# Fitting a helical minibinder to bleomycin resistance protein

The surface of bleomycin resistance protein that this binder covered was a stretch of β-strands and adjoining loops. It offered a run of aromatic side chains, bordered by two glutamates and an arginine. The 85-residue minibinder laid its fourth helix across this patch, with hydrogen bonds from its third helix alongside.

Target sequence: MNLSPAIPILRIFSEEKAREFYLDFLGFACEWEHRFEEGMPLYMEIRRGELVIHLSEHHGDATPGSTIFVHLDDIDALHQELTAKEYAYARPGVDDLPWGRVMQVGDPFGNRIRFCQPPP

Starting binder: RRLTLEEEFDEFVDRMGGEEFRERFRRRAGEGASSPDDIHRVLSAVIDEMVREMDLSEDDKLLAAIEMHRPMAEFIRRLRRRAAQ

Structure prediction before any mutation:
Amino acid sequence: MNLSPAIPILRIFSEEKAREFYLDFLGFACEWEHRFEEGMPLYMEIRRGELVIHLSEHHGDATPGSTIFVHLDDIDALHQELTAKEYAYARPGVDDLPWGRVMQVGDPFGNRIRFCQPPP
Amino acid sequence: RRLTLEEEFDEFVDRMGGEEFRERFRRRAGEGASSPDDIHRVLSAVIDEMVREMDLSEDDKLLAAIEMHRPMAEFIRRLRRRAAQ
């Protein structure tokens, strides 16, 4: 038996701000989205590379203020990409730590993604 | 063995509800849904329509939507890869 990687579910409160942050800024693609009816809560699957995240406006799907930790192989490339974008609410930096190089990015809803490139 | 795009679509449709799903897709698509983006949009609309009509709680409908959309998204990714060749 093999378990698949977990898909984190992050709580969001605005479709517009979520798209701006996750799609436009962080470069995720929207794989699909769902609402029961117009005006009802959004549920959305986003992907970048092998990283899959679900974003939910549904109460109870996720606790606000969640953090996810993600390894990557080139944090400077990601930092350079994000710095080149003109996202109004964040300018994340890279911290050099003994266990890796880390860049933390906060979304508009209190969620955080901690990107880490481990040492060689 | 590698499946053709038509065979992959048929397998996806069979998983999603068979003839009922296919008829709803045909009705919405007509003769005009040929690009991967058009096919994605029509498939998503069919899934949402069928989920809305299920006699399930809202929580169970959300789970149904997730379980139907994820295979659809996988099929669309494969379709896009073949269209790019």

Every structure here, and every judgment of stronger, weaker or unchanged binding, was computed rather than measured. Each mutant was built on and compared with the best design so far, called the template. Residues belong to the binder unless marked as the target's.

## 1. R52→A, I66→Y, H69→R

R52, in helix 3, hydrogen-bonded to the backbone of target F36. In helix 4, I66 rested on target W32 and Y43, and H69 on target W32. The computed verdict was a large loss. The mutant could not be placed reliably, and the template stayed. Tyrosine may have crowded the aromatic patch, though any of the substitutions could have contributed.

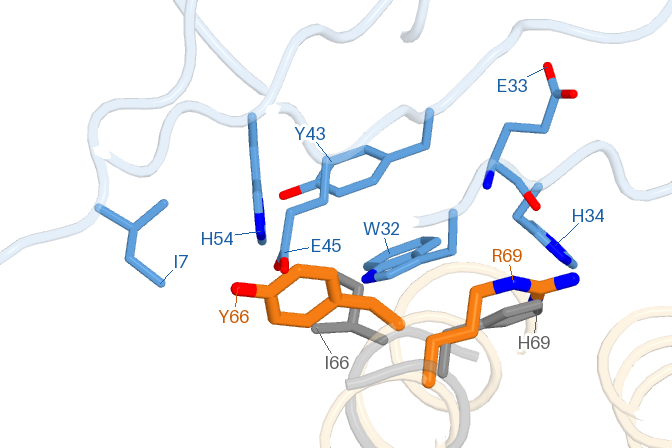
I66→Y and H69→R overlaid on the template's pose near target W32, H34 and Y43, with old side chains gray, new ones orange and target residues blue. Only one of the repeated predictions is pictured each time, with dashes for its possible hydrogen bonds; the discussion ignores those that don't recur across predictions.

## 2. A65→G, I66→R, R70→I

In helix 4, A65 touched target H34, and I66 target W32 and Y43. R70 lay against target W32 and formed a salt bridge with target E45. The predicted outcome was a steep loss of affinity, with no dependable binding geometry. Plausibly, glycine loosened the helix, arginine brought charge into a nonpolar contact, and isoleucine gave up the salt bridge.

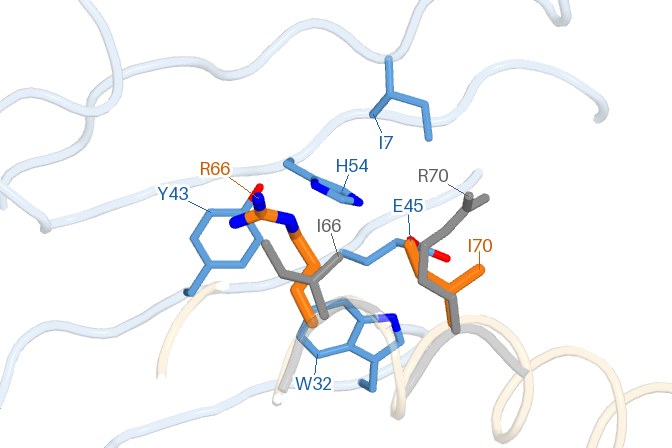
I66→R and R70→I overlaid on the template's pose, with target W32, Y43 and E45.

## 3. I66→W, R70→F, R77→D

I66 and R70 shared target W32, while R77, farther along helix 4, paired with target E31 near the like-charged target R47. When these substitutions were introduced, modelled binding became far looser. No convincing complex emerged. The new rings may have been too bulky, and neither phenylalanine nor aspartate could offer a glutamate a positive partner.

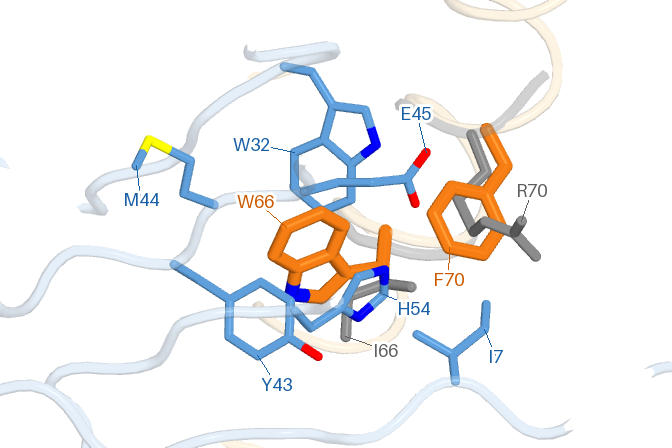
R70→F and I66→W superimposed on the template's pose beside target W32, Y43 and E45.

## 4. H69→Y, R70→A

Both old side chains leaned on target W32, and R70 also reached target E45. Grafting this pair onto the template greatly loosened its predicted grip, leaving the new contacts uncertain. Alanine lacks both the reach and the charge of arginine, a likely cost, although the tyrosine's effect could not be separated from it.

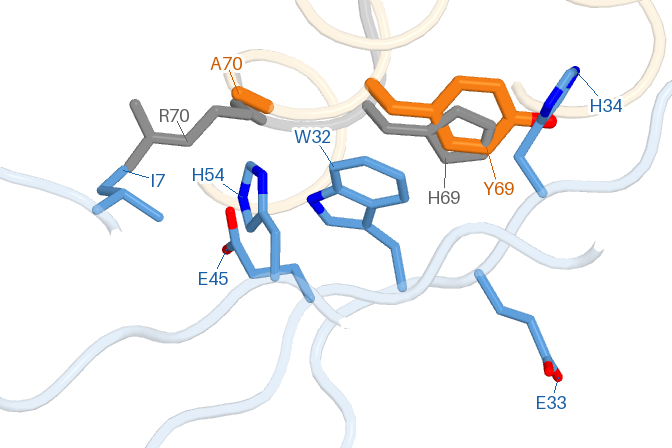
H69→Y and R70→A with target W32, H34 and E45.

## 5. D48→N, R77→H

D48, in helix 3, hydrogen-bonded to target H34, and R77 bridged to target E31. I'd call this mutant a loser for predicted binding. Its position on the target was unresolved. Histidine is shorter than arginine and mostly uncharged, so it probably gave up the salt bridge; the asparagine's share was unclear.

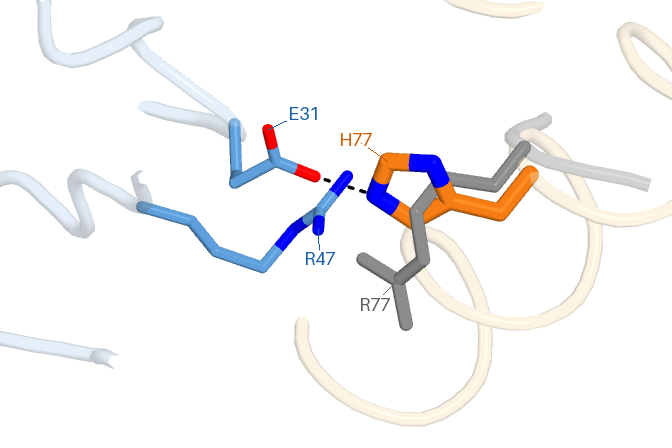
R77→H beside target E31 and R47.

## 6. R52→K, R70→E

R52 held the backbone of target F36, while R70 met target W32 and E45. The verdict was a predicted loss, without a trustworthy pose. Reversing the charge at position 70 would have set a carboxylate near target E45, perhaps turning attraction into repulsion. Lysine may also have missed the backbone hydrogen bond.

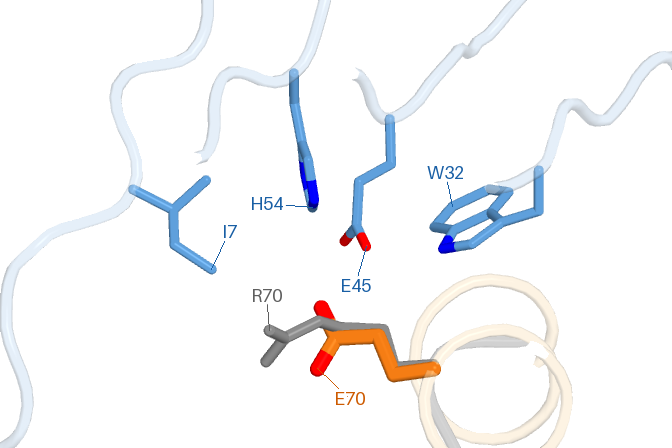
R70→E among target I7, W32, E45 and H54.

## 7. E11→R, F12→L, R27→E

E11 and F12 sat in helix 1 and R27 in helix 2, none in steady contact with the target. The predicted outcome was essentially no change in affinity, so the template was retained. The new residues made no lasting contacts either, which probably explained why even two charge reversals were tolerated.

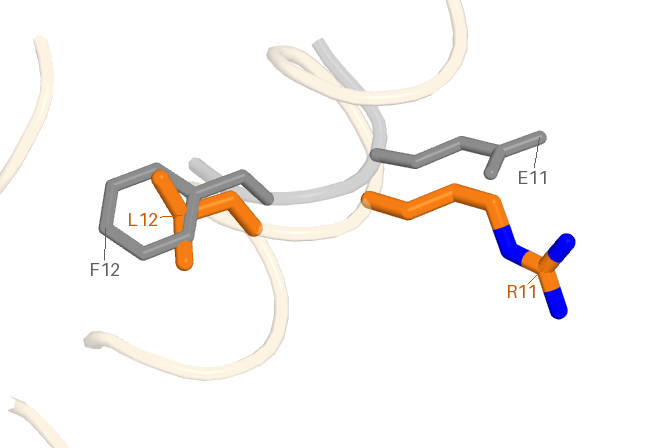
E11→R and F12→L, with no target residue near enough to draw.

## 8. K61→L, R70→I, M72→L

Along helix 4, K61 lay against target F36, R70 engaged target W32 and E45, and M72 only grazed target W32. With all three substitutions in place, much looser binding was expected. No reliable arrangement was found. Isoleucine could supply hydrocarbon at position 70 but no salt bridge, a possible cause that could not be disentangled from the two leucines.

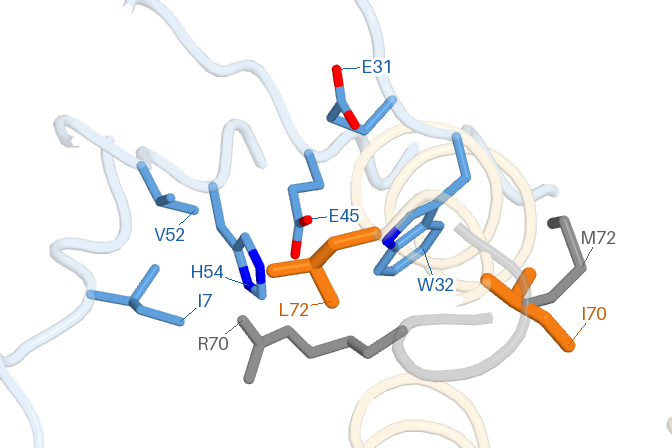
R70→I and M72→L laid onto the template's pose near target E31, W32 and E45.

## 9. D48→N, R77→K

D48 had its hydrogen bond to target H34, and R77 its salt bridge to target E31. Adding these substitutions to the template sharply weakened its modelled hold, and contacts could not be assigned. With the same asparagine present, lysine fared worse than histidine had in mutant 5. Keeping a positive charge at position 77 was apparently not enough, for reasons the contacts did not reveal.

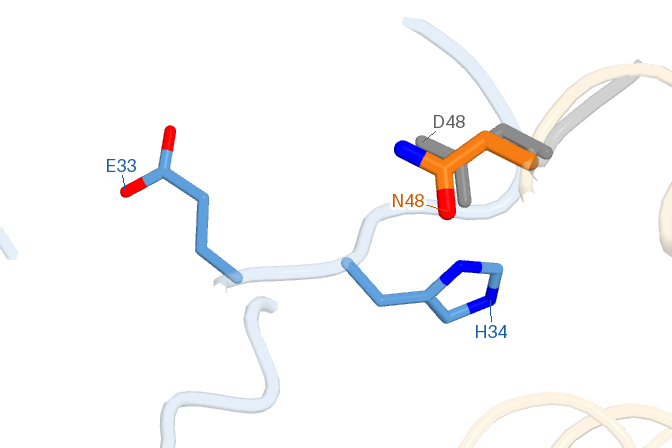
D48→N beside target E33 and H34.

## 10. R52→N, K61→E

Both old residues engaged target F36, R52 by a hydrogen bond to its backbone and K61 by packing. I'd call the pair a heavy loser for computed binding. The mutant found no well-defined seat. Asparagine may have been too short to reach the loop, and glutamate offered the ring less hydrocarbon than lysine had.

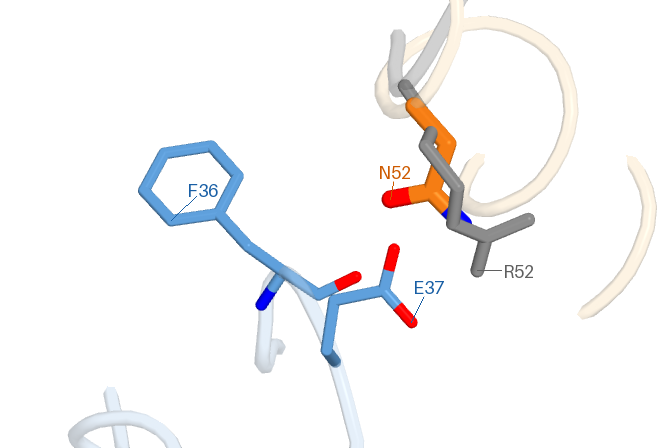
R52→N overlaid on the template's pose, with target F36 and E37.

## 11. K61→M, H69→N, R70→K

K61 touched target F36, H69 and R70 touched target W32, and R70 also paired with target E45. The modelled verdict was a large loss, with the binding geometry in doubt. Asparagine removed a ring from beside the tryptophan, and lysine kept the charge but lacked arginine's flat guanidinium group. Either could have mattered, as could the methionine.

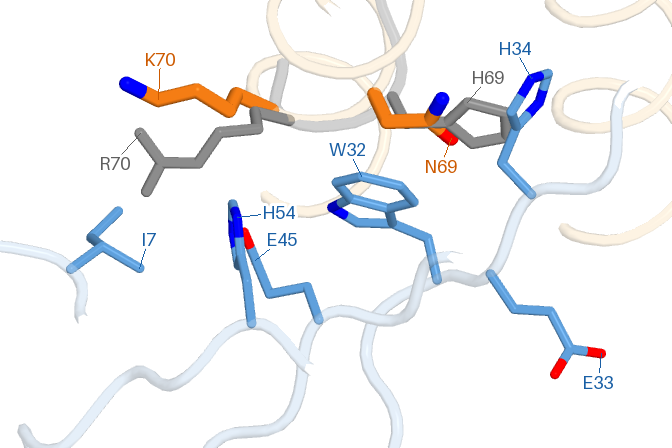
R70→K and H69→N near target W32, H34 and E45.

## 12. R26→E, D48→S

R26, in helix 2, had no regular partner on the target, whereas D48 bonded to target H34. The predicted outcome was a loss of affinity. No pose was secure enough to interpret. Serine may have missed a hydrogen bond useful in this template, or the charge reversal may have disturbed the binder itself.

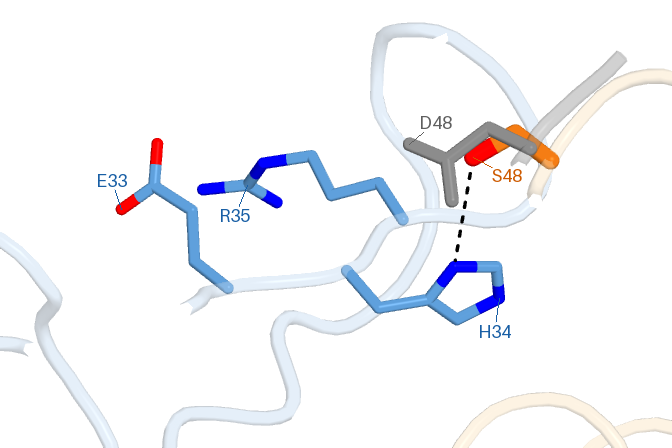
D48→S with target E33, H34 and R35.

## 13. E58→Y, H69→F

E58, early in helix 4, only brushed target F36 and M40, and H69 rested on target W32. When both substitutions were introduced, predicted binding tightened, and this mutant became the template.

Y58 nestled against target F36, M40 and H58, while F69 spanned target W32 and H34. Elsewhere, L62 gained packing with target F36, R70 with target I7 and R77 with target R47, although D48 lost its hydrogen bond. The two rings probably covered this largely aromatic surface more fully, but neither could be credited alone.

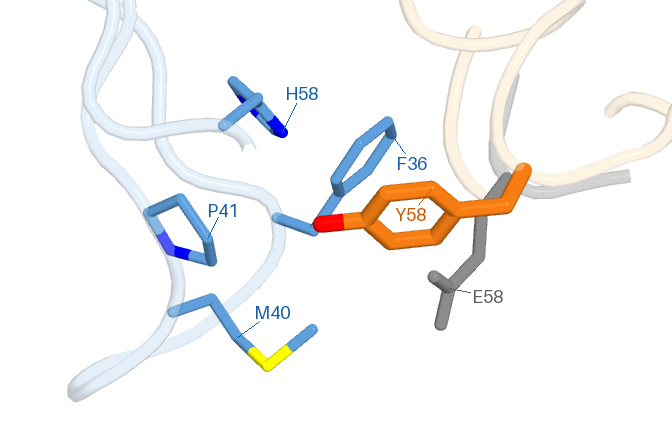
E58→Y among target F36, M40, P41 and H58.

## 14. K61→T, R77→S

K61 lay on target F36, while R77 paired with target E31 and pressed against target R47. Grafting these substitutions onto the template loosened its computed grip, and they were dropped.

T61 still met target F36, but S77 lost the salt bridge and only skimmed target R47. Packing also disappeared between L62 and target F36, F69 and target H34, and R70 and target W32. R52 gained a hydrogen bond to the backbone of target R35, apparently too little to offset the thinner contact along helix 4.

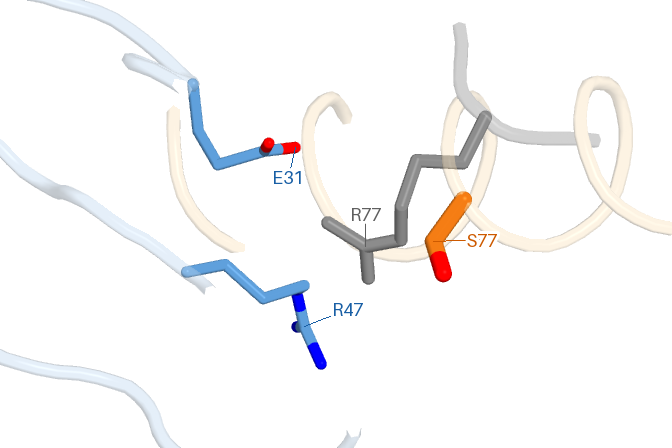
R77→S beside target E31 and R47.

## 15. R41→A, R81→A, R82→V

R41 in helix 3 and R81 and R82 in helix 4 made no persistent target contacts. I'd call their replacement about neutral for predicted binding, and it was not carried forward. The smaller residues also stayed clear of the target, suggesting that these arginines contributed little to the interface.

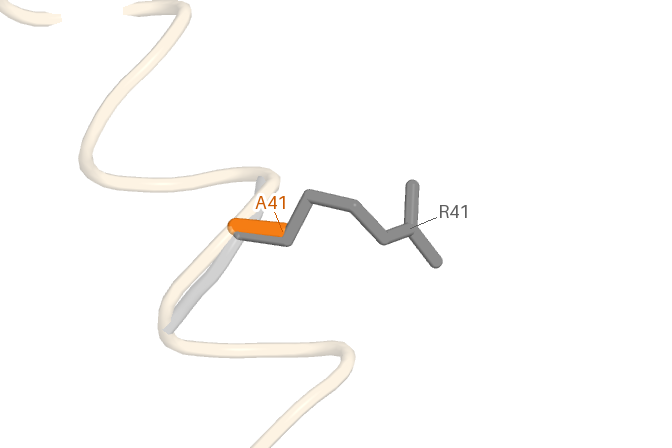
R41→A, with no target residue close enough to show.

## 16. F25→Y, S35→T

Neither F25 in helix 2 nor S35 in a loop consistently touched the target. The computed verdict was roughly neutral, and the template stood. Y25 and T35 gained no steady contacts, so an extra hydroxyl and an extra methyl probably had little means of affecting the interface.

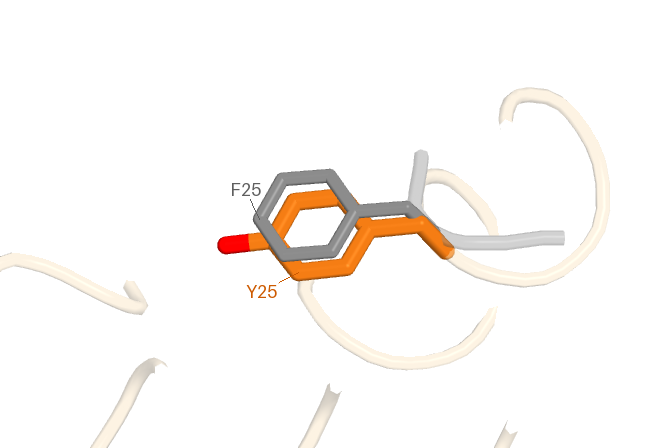
F25→Y, with no target residue within drawing range.

## 17. D48→A, E67→R, P71→D

In this template D48 made only glancing contact with target H34, while E67 and P71 in helix 4 had no stable target partners. The predicted outcome was a gain of affinity, and all three substitutions entered the template.

None of the new residues steadily touched the target, so their contacts did not explain the gain. Proline disrupts helical hydrogen bonding and alanine favors helices, so a better-formed scaffold was one possibility, though no substitution was tested alone.

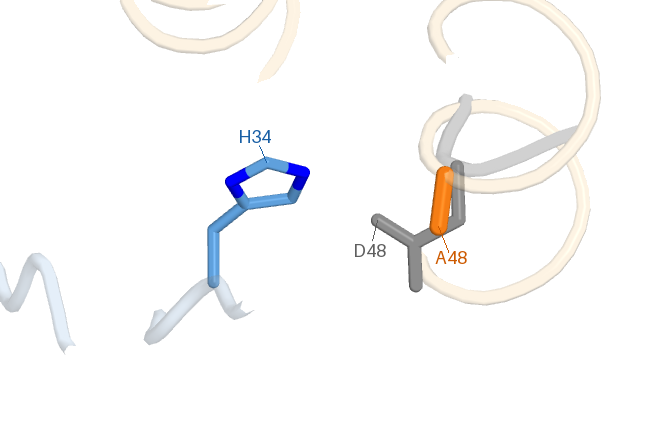
D48→A near target H34.

## 18. Y58→E, A65→L

Y58 sat against target F36, M40 and H58, and by now also hydrogen-bonded to that histidine. A65 touched target H34. With these substitutions introduced, modelled binding loosened, and the template was kept.

E58 merely grazed target F36. L65 reached target H34 and F36, but I66 and R70 both lost their packing on target W32. Removing the tyrosine probably weakened the contact with the loops, and the larger leucine may have propped the helix away from the strands.

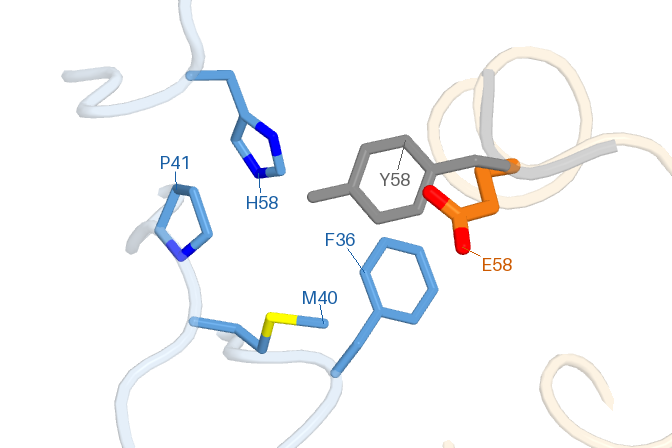
Y58→E with target F36, M40, P41 and H58.

## The best design

Mutant 17 was the best overall, with predicted binding far better than the start's and a confidently modelled interface. It carried D48→A, E58→Y, E67→R, H69→F and P71→D.

Final binder: RRLTLEEEFDEFVDRMGGEEFRERFRRRAGEGASSPDDIHRVLSAVIAEMVREMDLSYDDKLLAAIRMFRDMAEFIRRLRRRAAQ

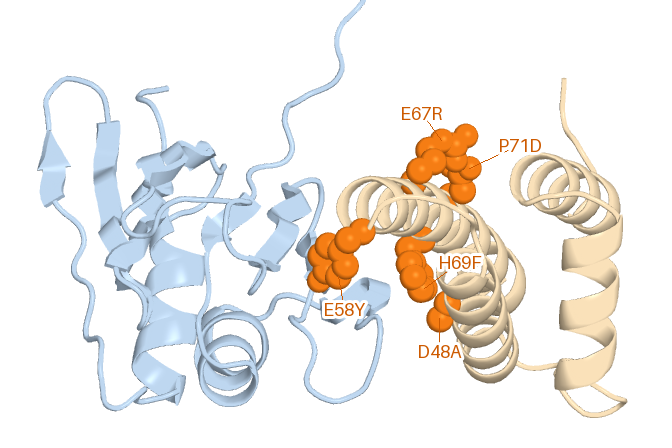
The whole final complex, with the target pale blue, the binder pale orange and side chains that differ from the start as orange spheres.

## What this target wants from a binder

The predictions favored a helix 4 that covered the target's aromatic residues with rings and hydrocarbon. That meant tyrosine at 58 against target F36, M40 and H58, and phenylalanine at 69 against target W32 and H34. Between them lay the long chain of K61, the aliphatic L62 and I66, and the small A65. From helix 3, H40 bonded to the backbone of target E31, but it was never varied.

They also favored arginines at 70 and 77, each combining packing with a salt bridge, to target E45 and E31 respectively. Every mutant that replaced either was predicted to bind worse, even with lysine, though other substitutions always came along.

With the same caveat, the predictions argued against large rings or arginine at 66, glycine or leucine at 65, glutamate at 58, and replacing R52 or K61. Mutants confined to positions away from the interface changed little, whereas the one that put alanine at 48 and arginine at 67 and removed the proline from helix 4 was favored, hinting that the helices behind the contacts mattered too.